The target is an oxidoreductase-like domain-containing protein from Gammaproteobacteria.

Target sequence: MKPDVRIAMQQFIDQARETFPFGRPEAEVCNGPCDGCSMKLLAFLETELDDWESRIASGDRPGLAEFSRLMRTSRKIARVLHRGGLMDALPDR

Starting antibody Fv, numbered sequentially along each chain: VH: EVKLQESGPSLVKPSQTLSLTCSVTGDSVTRGVWSWIRQFPGNRLEYMGFVNYNGGPYYNPSLKSRISITRDTSKNQYYLDLNSVTTEDTAVYYCANTYKGYWGQGTTVTVSS VL: DIELTQSPATLSVTPGNSVSISCRASQSVTSKYGRSFLFWYQQKSHESPRLLIKYATTLQSGIPSRFSGSGSGTDFTLSINSVETEDLAVYFCQQRLQLPYTFGGGTKLEIK

This is the structural model for those sequences.
Amino acid sequence: MKPDVRIAMQQFIDQARETFPFGRPEAEVCNGPCDGCSMKLLAFLETELDDWESRIASGDRPGLAEFSRLMRTSRKIARVLHRGGLMDALPDR
Amino acid sequence: EVKLQESGPSLVKPSQTLSLTCSVTGDSVTRGVWSWIRQFPGNRLEYMGFVNYNGGPYYNPSLKSRISITRDTSKNQYYLDLNSVTTEDTAVYYCANTYKGYWGQGTTVTVSS
Amino acid sequence: DIELTQSPATLSVTPGNSVSISCRASQSVTSKYGRSFLFWYQQKSHESPRLLIKYATTLQSGIPSRFSGSGSGTDFTLSINSVETEDLAVYFCQQRLQLPYTFGGGTKLEIK
């Protein structure tokens, strides 16, 4: 039986909220010569996750391409933050 | 394994500047958040500030006019400077990696005439 | 600043018994997503603090499972089940939701 894509996406959202440094003070994340870059990436991802959670809760069914795009975007942001030492690496899959 | 080691004077006279070095091995000071925390006689802990992976500092407002935290990426070290010390600055000073939860052993600094 | 109040200040316990240590925050240390930025440390005599519990409930790697954390918002508890003599230490809570980060005053665990 194939998993429901809404359940799978909600699980991904929950995992991302535990892994990404949401809620960390701005001074830790991006307060220096290269400021704004990591905060913009985190703000964008936070908005995307919140938007999808709201849509799923209202009954929307994401397409596989939309889900794959969210995962790919999240992994790109995770690599930037991991290079800065702000989070652990995410698995490539 | 990440190791942090504090170094500097153990005795400083009032009105002088307290200067400490944290030497880091096993990780780079260009990654994460690198903190100074002190512990007063009687166990009370105070978060002093940090320098982050971009070189951006944060200072506890209670110390804002007296504290500076800087780094040297070529030596993989970061520093605490605390100006105009008084006997109330007598404490054990720790460097710590806030993101990884690692602490140095601490160095006791006594401010006395 | 978020003030953290620990109670009791001192505990005495016989090995094998269980204890609980309270940390109360002057305002919520829980984020809008429900994650509590509350951390627990153990400090043995003449040592630096050691991280025990992350985000109120998550056991740090290498820490014995007899340690556990609970709570949310403003009220948090560190529990030690079946205390061992090596657990003689001072225990601190710390919040990392809002700068400056702050620590509780500590709870000294004594072994009878």

All structures and outcomes here are computed predictions, not measurements.

## Mutant 1

Is the mutant with glutamine in place of heavy-chain Asn52 worse at binding than the starting design? Yes, it is predicted to be worse.

Asn52, in CDR-H2, hydrogen-bonds to the backbone of target Ala27. Glutamine offers the same amide on a longer arm, but this mutant cannot be placed reliably on the target, so contacts do not explain the loss.

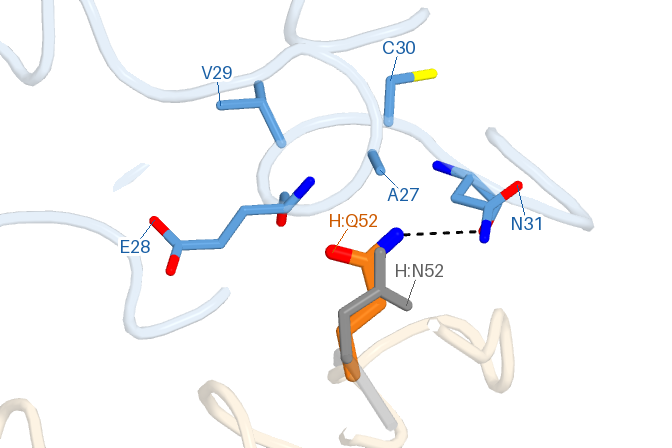
Glutamine (orange) in place of heavy-chain Asn52 (gray), with target Ala27 through Asn31 in blue. Each close-up shows one of several predicted models, with close polar atoms joined by dashes; a bond that most other predictions lack is treated as absent in the text.

## Mutant 2

Would glutamine in place of heavy-chain Asn54 be preferred for engaging the target? Yes, it is predicted to bind better.

Asn54 only grazes target Val29, whereas glutamine hydrogen-bonds to the backbone of target Asn31. The extra methylene probably brings the amide within reach. This becomes the best design so far.

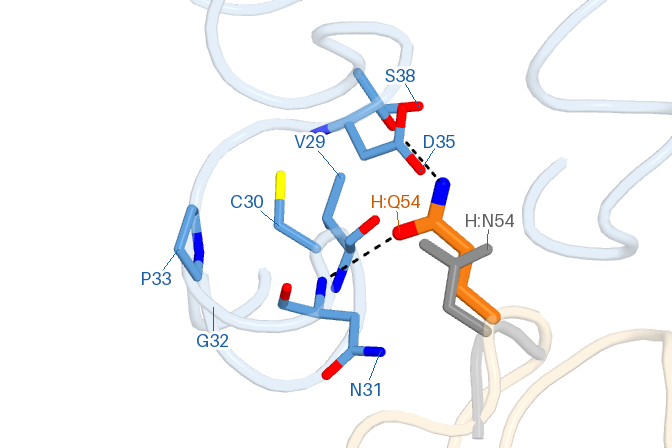
Glutamine in place of heavy-chain Asn54, near target Val29, Cys30 and Asn31.

## Mutant 3

True or false: leucine, serine and tryptophan in place of heavy-chain Phe50, Tyr53 and Tyr99, respectively, with methionine in place of light-chain Tyr101, would boost affinity. False; predicted affinity falls sharply.

No dependable pose emerges. The original Phe50, Tyr99 and Tyr101 all pack against target Glu28, and Tyr101 also hydrogen-bonds to it. Tyr53 lies against target Val29, Gly84 and Leu86. Disturbing so much aromatic surface may be too costly, though no single replacement can be blamed.

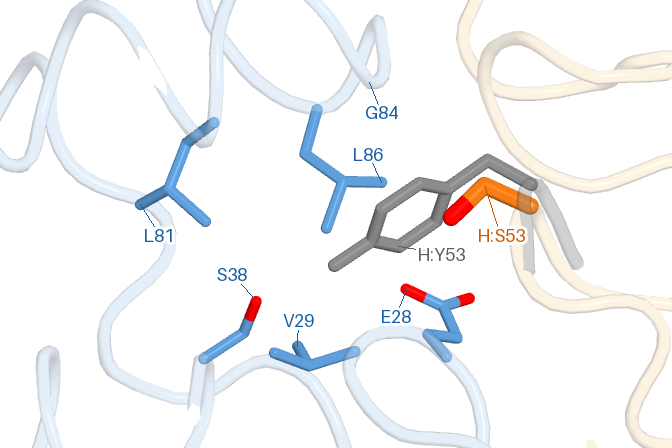
Serine in place of heavy-chain Tyr53, overlaid on the earlier pose near target Val29, Ser38, Gly84 and Leu86.

## Mutant 4

Are asparagine in place of heavy-chain Tyr53 and arginine in place of heavy-chain Tyr99 together a gain or a loss? Seemingly a loss, by prediction.

Asn53 touches target Leu86 and bonds to the Gly84 backbone, but lacks tyrosine's hydrogen bonds to Ser38 and the Val29 backbone. Arg99 abandons target Arg24 and Glu28 for Gly85, Met87 and a salt bridge with Asp88. Heavy-chain Asn52 also loses its bond to the target Glu28 backbone. The new contacts apparently cannot repay those given up.

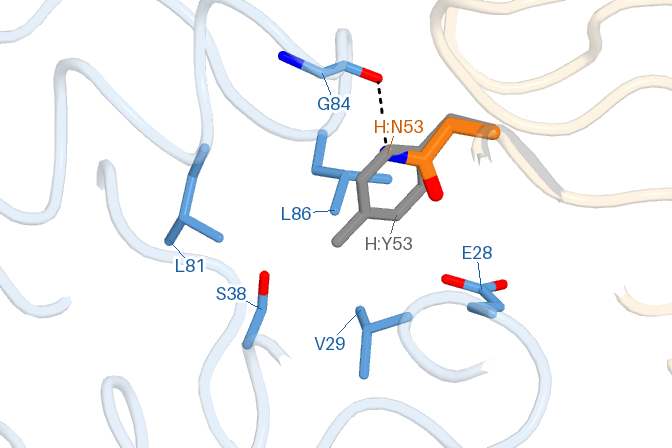
Asparagine in place of heavy-chain Tyr53, near target Val29, Ser38, Gly84 and Leu86.

## Mutant 5

Is a mutant with arginine in place of each of heavy-chain Tyr53, Gly56 and Tyr99, plus serine in place of light-chain Phe37, worse than the best design so far? Yes, it is predicted to be far worse.

Both tyrosines' contacts are at stake, as is Phe37's packing on target Gly23, while Gly56 only brushes target Asn31. Flexible, charged arginines may substitute poorly for flat rings, but the complex is too uncertain to tell.

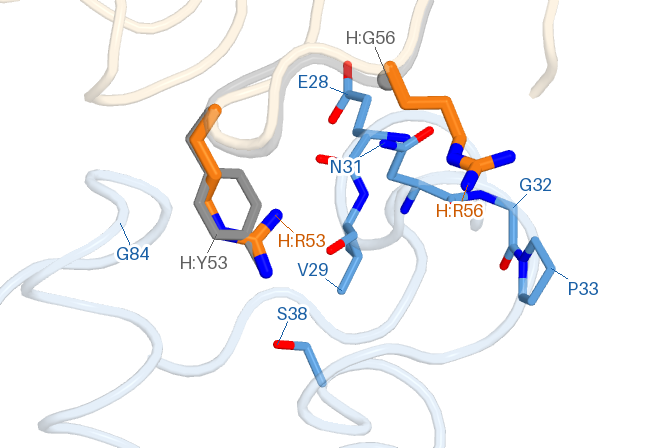
Arginines in place of heavy-chain Tyr53 and Gly56, overlaid on the earlier pose near target Val29, Asn31 and Ser38.

## Mutant 6

Would threonine and aspartate in place of heavy-chain Arg31 and Asn52, with leucine and arginine in place of light-chain Arg35 and Leu99, be preferred? No, the best design so far is predicted to bind much better.

The mutant finds no convincing position. Three of the original residues hydrogen-bond to target backbone: Arg31 at His82 and Arg83, Asn52 at Ala27, Glu28 and Cys30, and Arg35 at Glu18. Leu99 rests on target Pro25. Leucine and aspartate side chains cannot donate to backbone carbonyls, which may contribute.

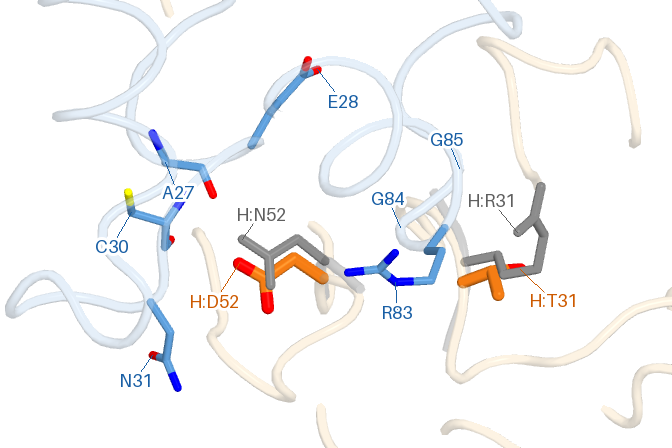
Aspartate and threonine in place of heavy-chain Asn52 and Arg31, overlaid on the earlier pose near target Ala27, Glu28 and Arg83.

## Mutant 7

True or false: glutamate in place of light-chain Arg96 would boost affinity. False; predicted affinity stays about level.

Arg96, in CDR-L3, hardly meets target Pro25. Glutamate forms a salt bridge with target Arg24 but also sits near negatively charged Glu28. Light-chain Phe37 gains packing on Arg24, while light-chain Tyr101 loses packing on Glu28. These effects plausibly cancel, and the replacement is set aside.

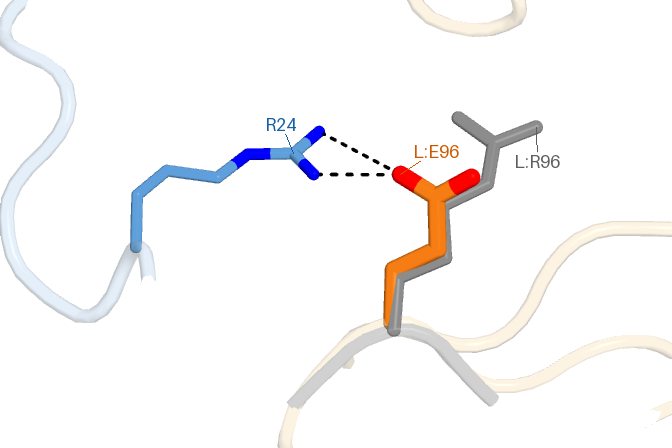
Glutamate in place of light-chain Arg96, with target Arg24.

## Mutant 8

Is threonine in place of heavy-chain Pro57 a gain or a loss? Seemingly neither; the prediction is a wash.

Proline only skims target Asn31, and threonine makes no consistent contact, so little appears to be at stake. Pro57 stays.

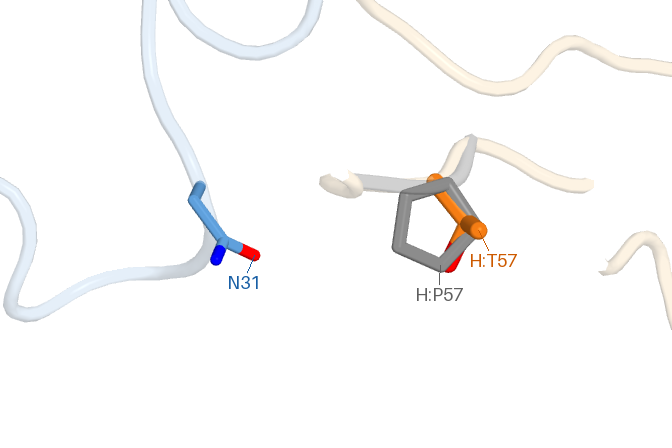
Threonine in place of heavy-chain Pro57, with target Asn31.

## Mutant 9

Is a mutant with lysine, asparagine and leucine in place of heavy-chain Gly32, Val33 and Phe50, plus tyrosine in place of light-chain Arg35, worse than the best design so far? Yes, far worse in the prediction.

Gly32 makes a backbone-to-backbone hydrogen bond with target Gly84, Val33 and Phe50 pack on target Glu28, and Arg35 holds target Glu18. Lysine might crowd the close backbone approach, but without a trustworthy pose the cause remains open.

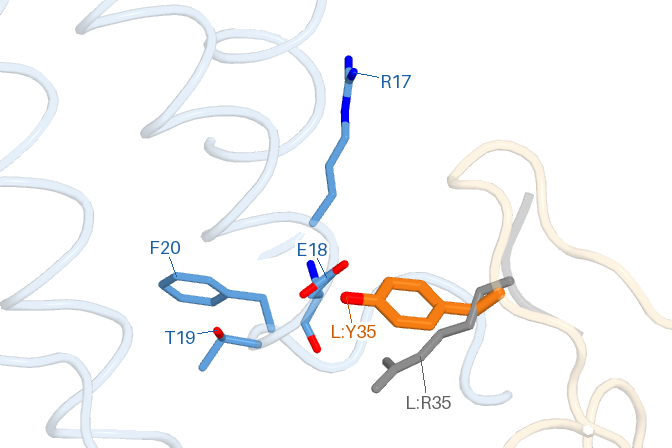
Tyrosine in place of light-chain Arg35, overlaid on the earlier pose near target Arg17 through Phe20.

## Mutant 10

Would tryptophan in place of heavy-chain Tyr99, with proline in place of light-chain Leu97, be preferred? Yes, the pair is predicted to bind better.

In CDR-H3, tryptophan keeps tyrosine's packing on target Arg24 and Glu28 and adds a hydrogen bond to Glu28, for which its indole NH is well suited. Position 97 remains marginal, near target Gly23. Light-chain Lys32 gains a salt bridge with target Asp50, while light-chain Phe37 stops packing on Gly23. Neither replacement is tested alone, and both enter the best design so far.

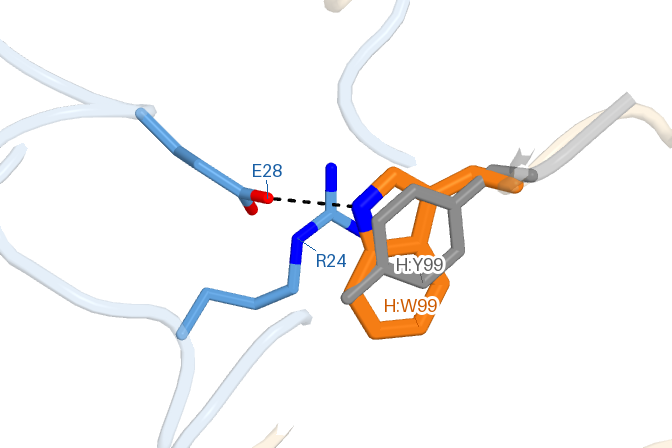
Tryptophan in place of heavy-chain Tyr99, with target Arg24 and Glu28.

## Mutant 11

True or false: methionine, tryptophan and isoleucine in place of heavy-chain Thr30, Asn52 and Tyr53, with valine in place of light-chain Phe37, would boost affinity. False; predicted affinity drops steeply.

No clear binding mode is found. Thr30 and Phe37 have only glancing contacts here, whereas Asn52 and Tyr53 together hydrogen-bond to the target backbone from Ala27 to Cys30. Losing their polar groups is a plausible cause.

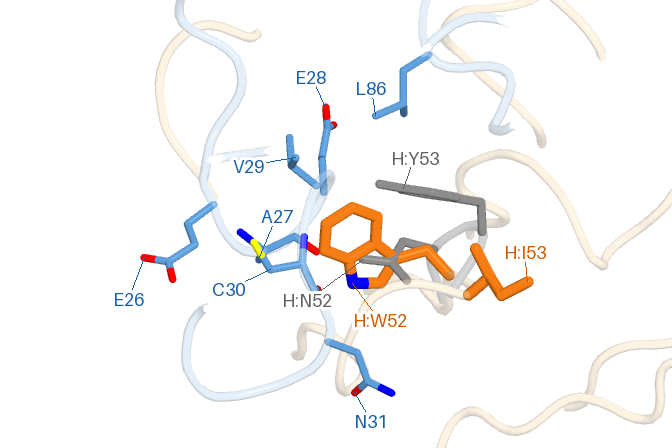
Tryptophan and isoleucine in place of heavy-chain Asn52 and Tyr53, overlaid on the earlier pose near target Ala27 through Asn31.

## Mutant 12

Are valine in place of heavy-chain Tyr53 and tryptophan in place of heavy-chain Gly55 a gain or a loss? Seemingly a large loss, as modelled.

Valine has neither tyrosine's reach nor its hydroxyl. Gly55 makes only fleeting contact with target Asn31, yet a bulky replacement could distort CDR-H2. The mutant's placement is too doubtful to separate these possibilities.

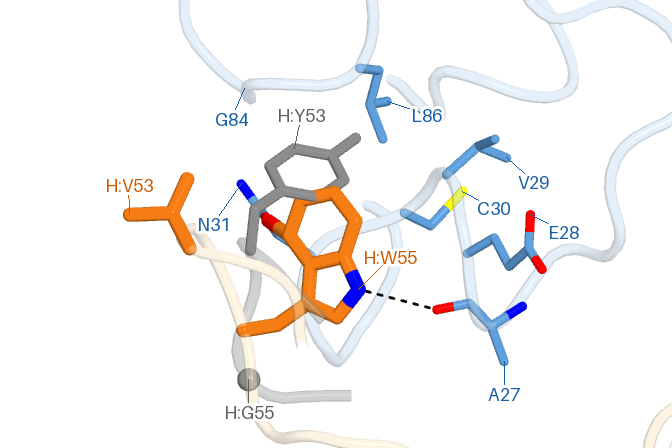
Tryptophan and valine in place of heavy-chain Gly55 and Tyr53, near target Val29, Asn31 and Leu86.

## Mutant 13

Is the mutant with alanine in place of heavy-chain Gly32 worse than the best design so far? Yes, it is predicted to be worse.

Alanine keeps the backbone bond to target Gly84 and adds packing on Gly85, but heavy-chain Tyr58 loses its packing on target Ala27. The local contacts do not explain the decline; perhaps even a methyl group shifts the fit.

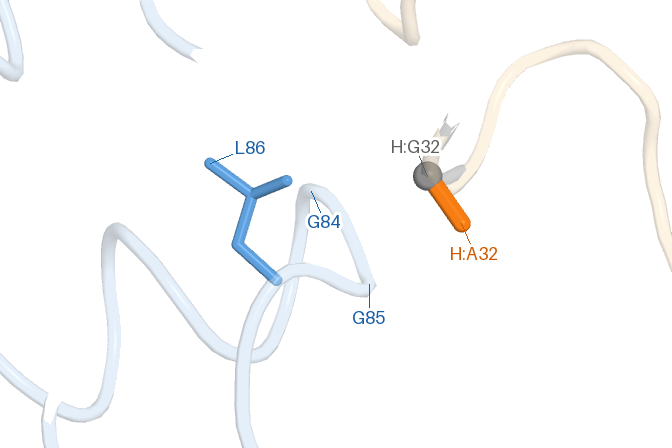
Alanine in place of heavy-chain Gly32, near target Gly84, Gly85 and Leu86.

## Mutant 14

Would glutamine in place of heavy-chain Asn52, with lysine, glutamate and threonine in place of light-chain Ser31, Arg96 and Pro97, be preferred? Yes, this mutant is predicted to bind better.

Lys31 packs on target Gly23 and hydrogen-bonds to its backbone, where serine had no lasting contact. Glu96 packs and forms a salt bridge with target Arg24, though still near Glu28. Thr97 just brushes target Pro25. Gln52 keeps the bonds to the target Ala27 and Cys30 backbone but drops the one to Glu28.

Heavy-chain Trp99 gains packing on target Pro21 and Leu86, and light-chain Phe37 regains Gly23. Heavy-chain Tyr58 leaves target Ala27, and the backbone of heavy-chain Gln54 loses a bond to target Asn31.

Gln52 alone was unfavorable and Glu96 alone neutral, so the gain may depend on the other replacements or the changed background. All four are carried forward.

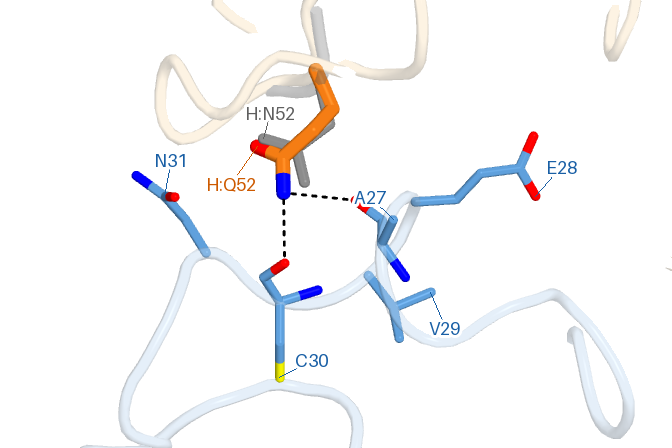
Glutamine in place of heavy-chain Asn52, near target Ala27, Glu28 and Cys30.

## Mutant 15

True or false: alanine in place of heavy-chain Thr30 and phenylalanine in place of heavy-chain Tyr53 would boost affinity. False; predicted affinity goes far down.

Phenylalanine still packs on target Gly84 and Leu86 but loses Val29 and the hydrogen bond to Ser38. Heavy-chain Arg31, Gln52 and Gln54 also lose bonds to the target backbone at His82, Cys30 and Asn31. Thr30 had scarcely met target Gly84, so the missing tyrosine hydroxyl is the likelier cause, though it is not isolated.

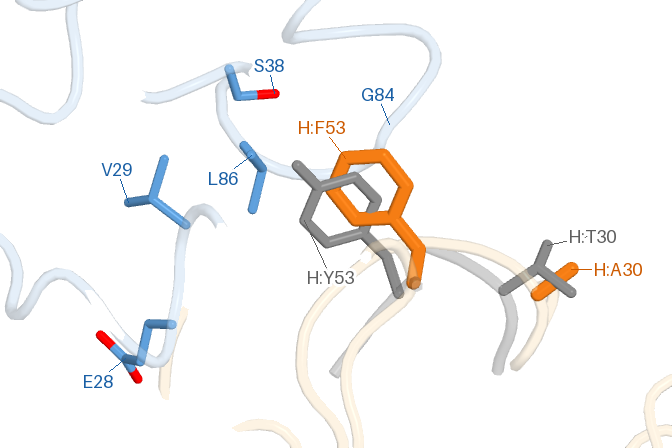
Phenylalanine and alanine in place of heavy-chain Tyr53 and Thr30, near target Val29, Ser38 and Gly84.

## Mutant 16

Is tyrosine in place of light-chain Phe37 a gain or a loss? Seemingly neither; predicted binding is comparable.

Both rings pack on target Gly23 and Arg24, and tyrosine adds a hydrogen bond to the Gly23 backbone. That bond may merely repay the cost of taking the hydroxyl out of water. Phe37 stays.

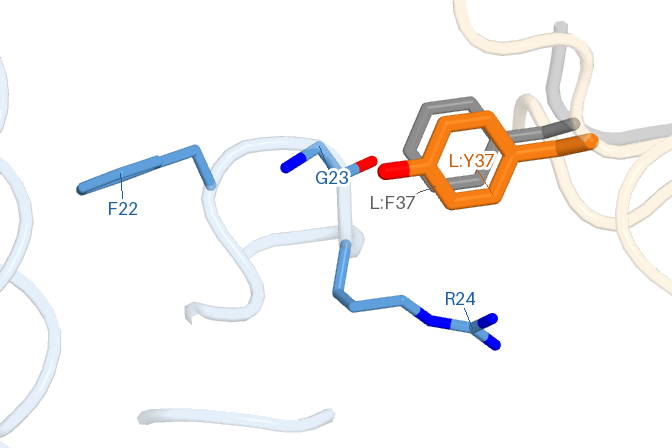
Tyrosine in place of light-chain Phe37, near target Phe22, Gly23 and Arg24.

## Mutant 17

Is the mutant with glutamine in place of heavy-chain Phe50 worse than the best design so far? Yes, it is predicted to be much worse.

Glutamine packs on and hydrogen-bonds to target Glu28 but gives up Ala27. Heavy-chain Trp99 loses its own bond to Glu28 and its packing on Pro21, and heavy-chain Gln52 loses its bond to target Cys30. Light-chain Tyr55 gains a bond to target Arg24. The phenyl ring probably supports the surrounding contacts in a way that a flexible amide cannot.

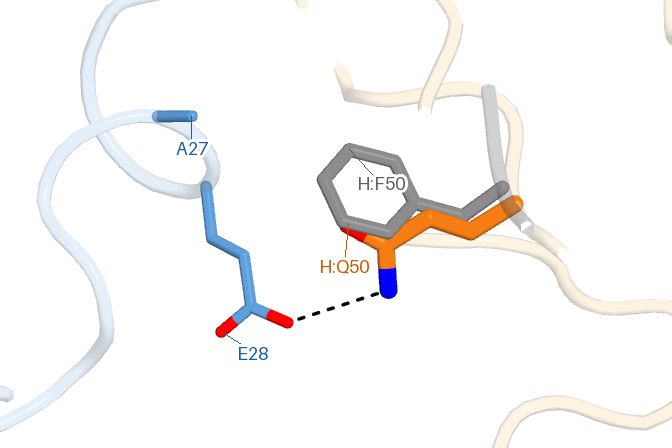
Glutamine in place of heavy-chain Phe50, with target Ala27 and Glu28.

## What the target wants

The best design overall is mutant 14, predicted to bind far better than the start. It carries heavy-chain Gln52, Gln54 and Trp99 and light-chain Lys31, Glu96 and Thr97.

Final sequence: VH: EVKLQESGPSLVKPSQTLSLTCSVTGDSVTRGVWSWIRQFPGNRLEYMGFVQYQGGPYYNPSLKSRISITRDTSKNQYYLDLNSVTTEDTAVYYCANTWKGYWGQGTTVTVSS VL: DIELTQSPATLSVTPGNSVSISCRASQSVTKKYGRSFLFWYQQKSHESPRLLIKYATTLQSGIPSRFSGSGSGTDFTLSINSVETEDLAVYFCQQETQLPYTFGGGTKLEIK

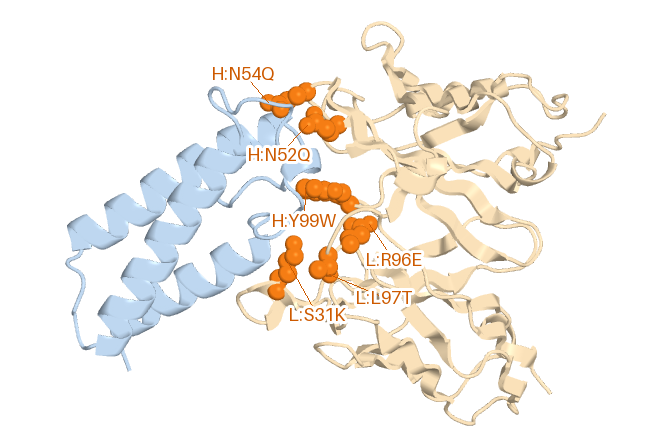
The final complex, with the target pale blue, the binder pale orange and side chains that differ from the start as orange spheres.

The predictions favor aromatic rings around target Glu28: heavy-chain Phe50 and Trp99 and light-chain Tyr101, the last two also hydrogen-bonding to it. They favor tyrosine at heavy-chain 53, packing on target Val29, Gly84 and Leu86 and bonding to Ser38 and the Val29 backbone. Every mutant lacking it fares worse, although each has other replacements too.

Exposed target backbone suits amides at heavy-chain 52 and 54, with glutamine favored at 54 and dependent on context at 52. Heavy-chain Arg31 and light-chain Lys31 and Arg35 also bond to target backbone. Heavy-chain 32 is best left as glycine, while light-chain 37 accepts phenylalanine or tyrosine.

Complementary charges complete the modelled interface. Light-chain Lys32 pairs with target Glu46 and Asp50, which light-chain Tyr33 also hydrogen-bonds to. Light-chain Glu96 pairs with target Arg24, and heavy-chain Lys100 with target Asp88.

The predictions argue against changing several established contacts at once or trading the central rings for small or flexible side chains. A new hydrogen bond or salt bridge is no assurance of a gain, especially when neighboring contacts are lost.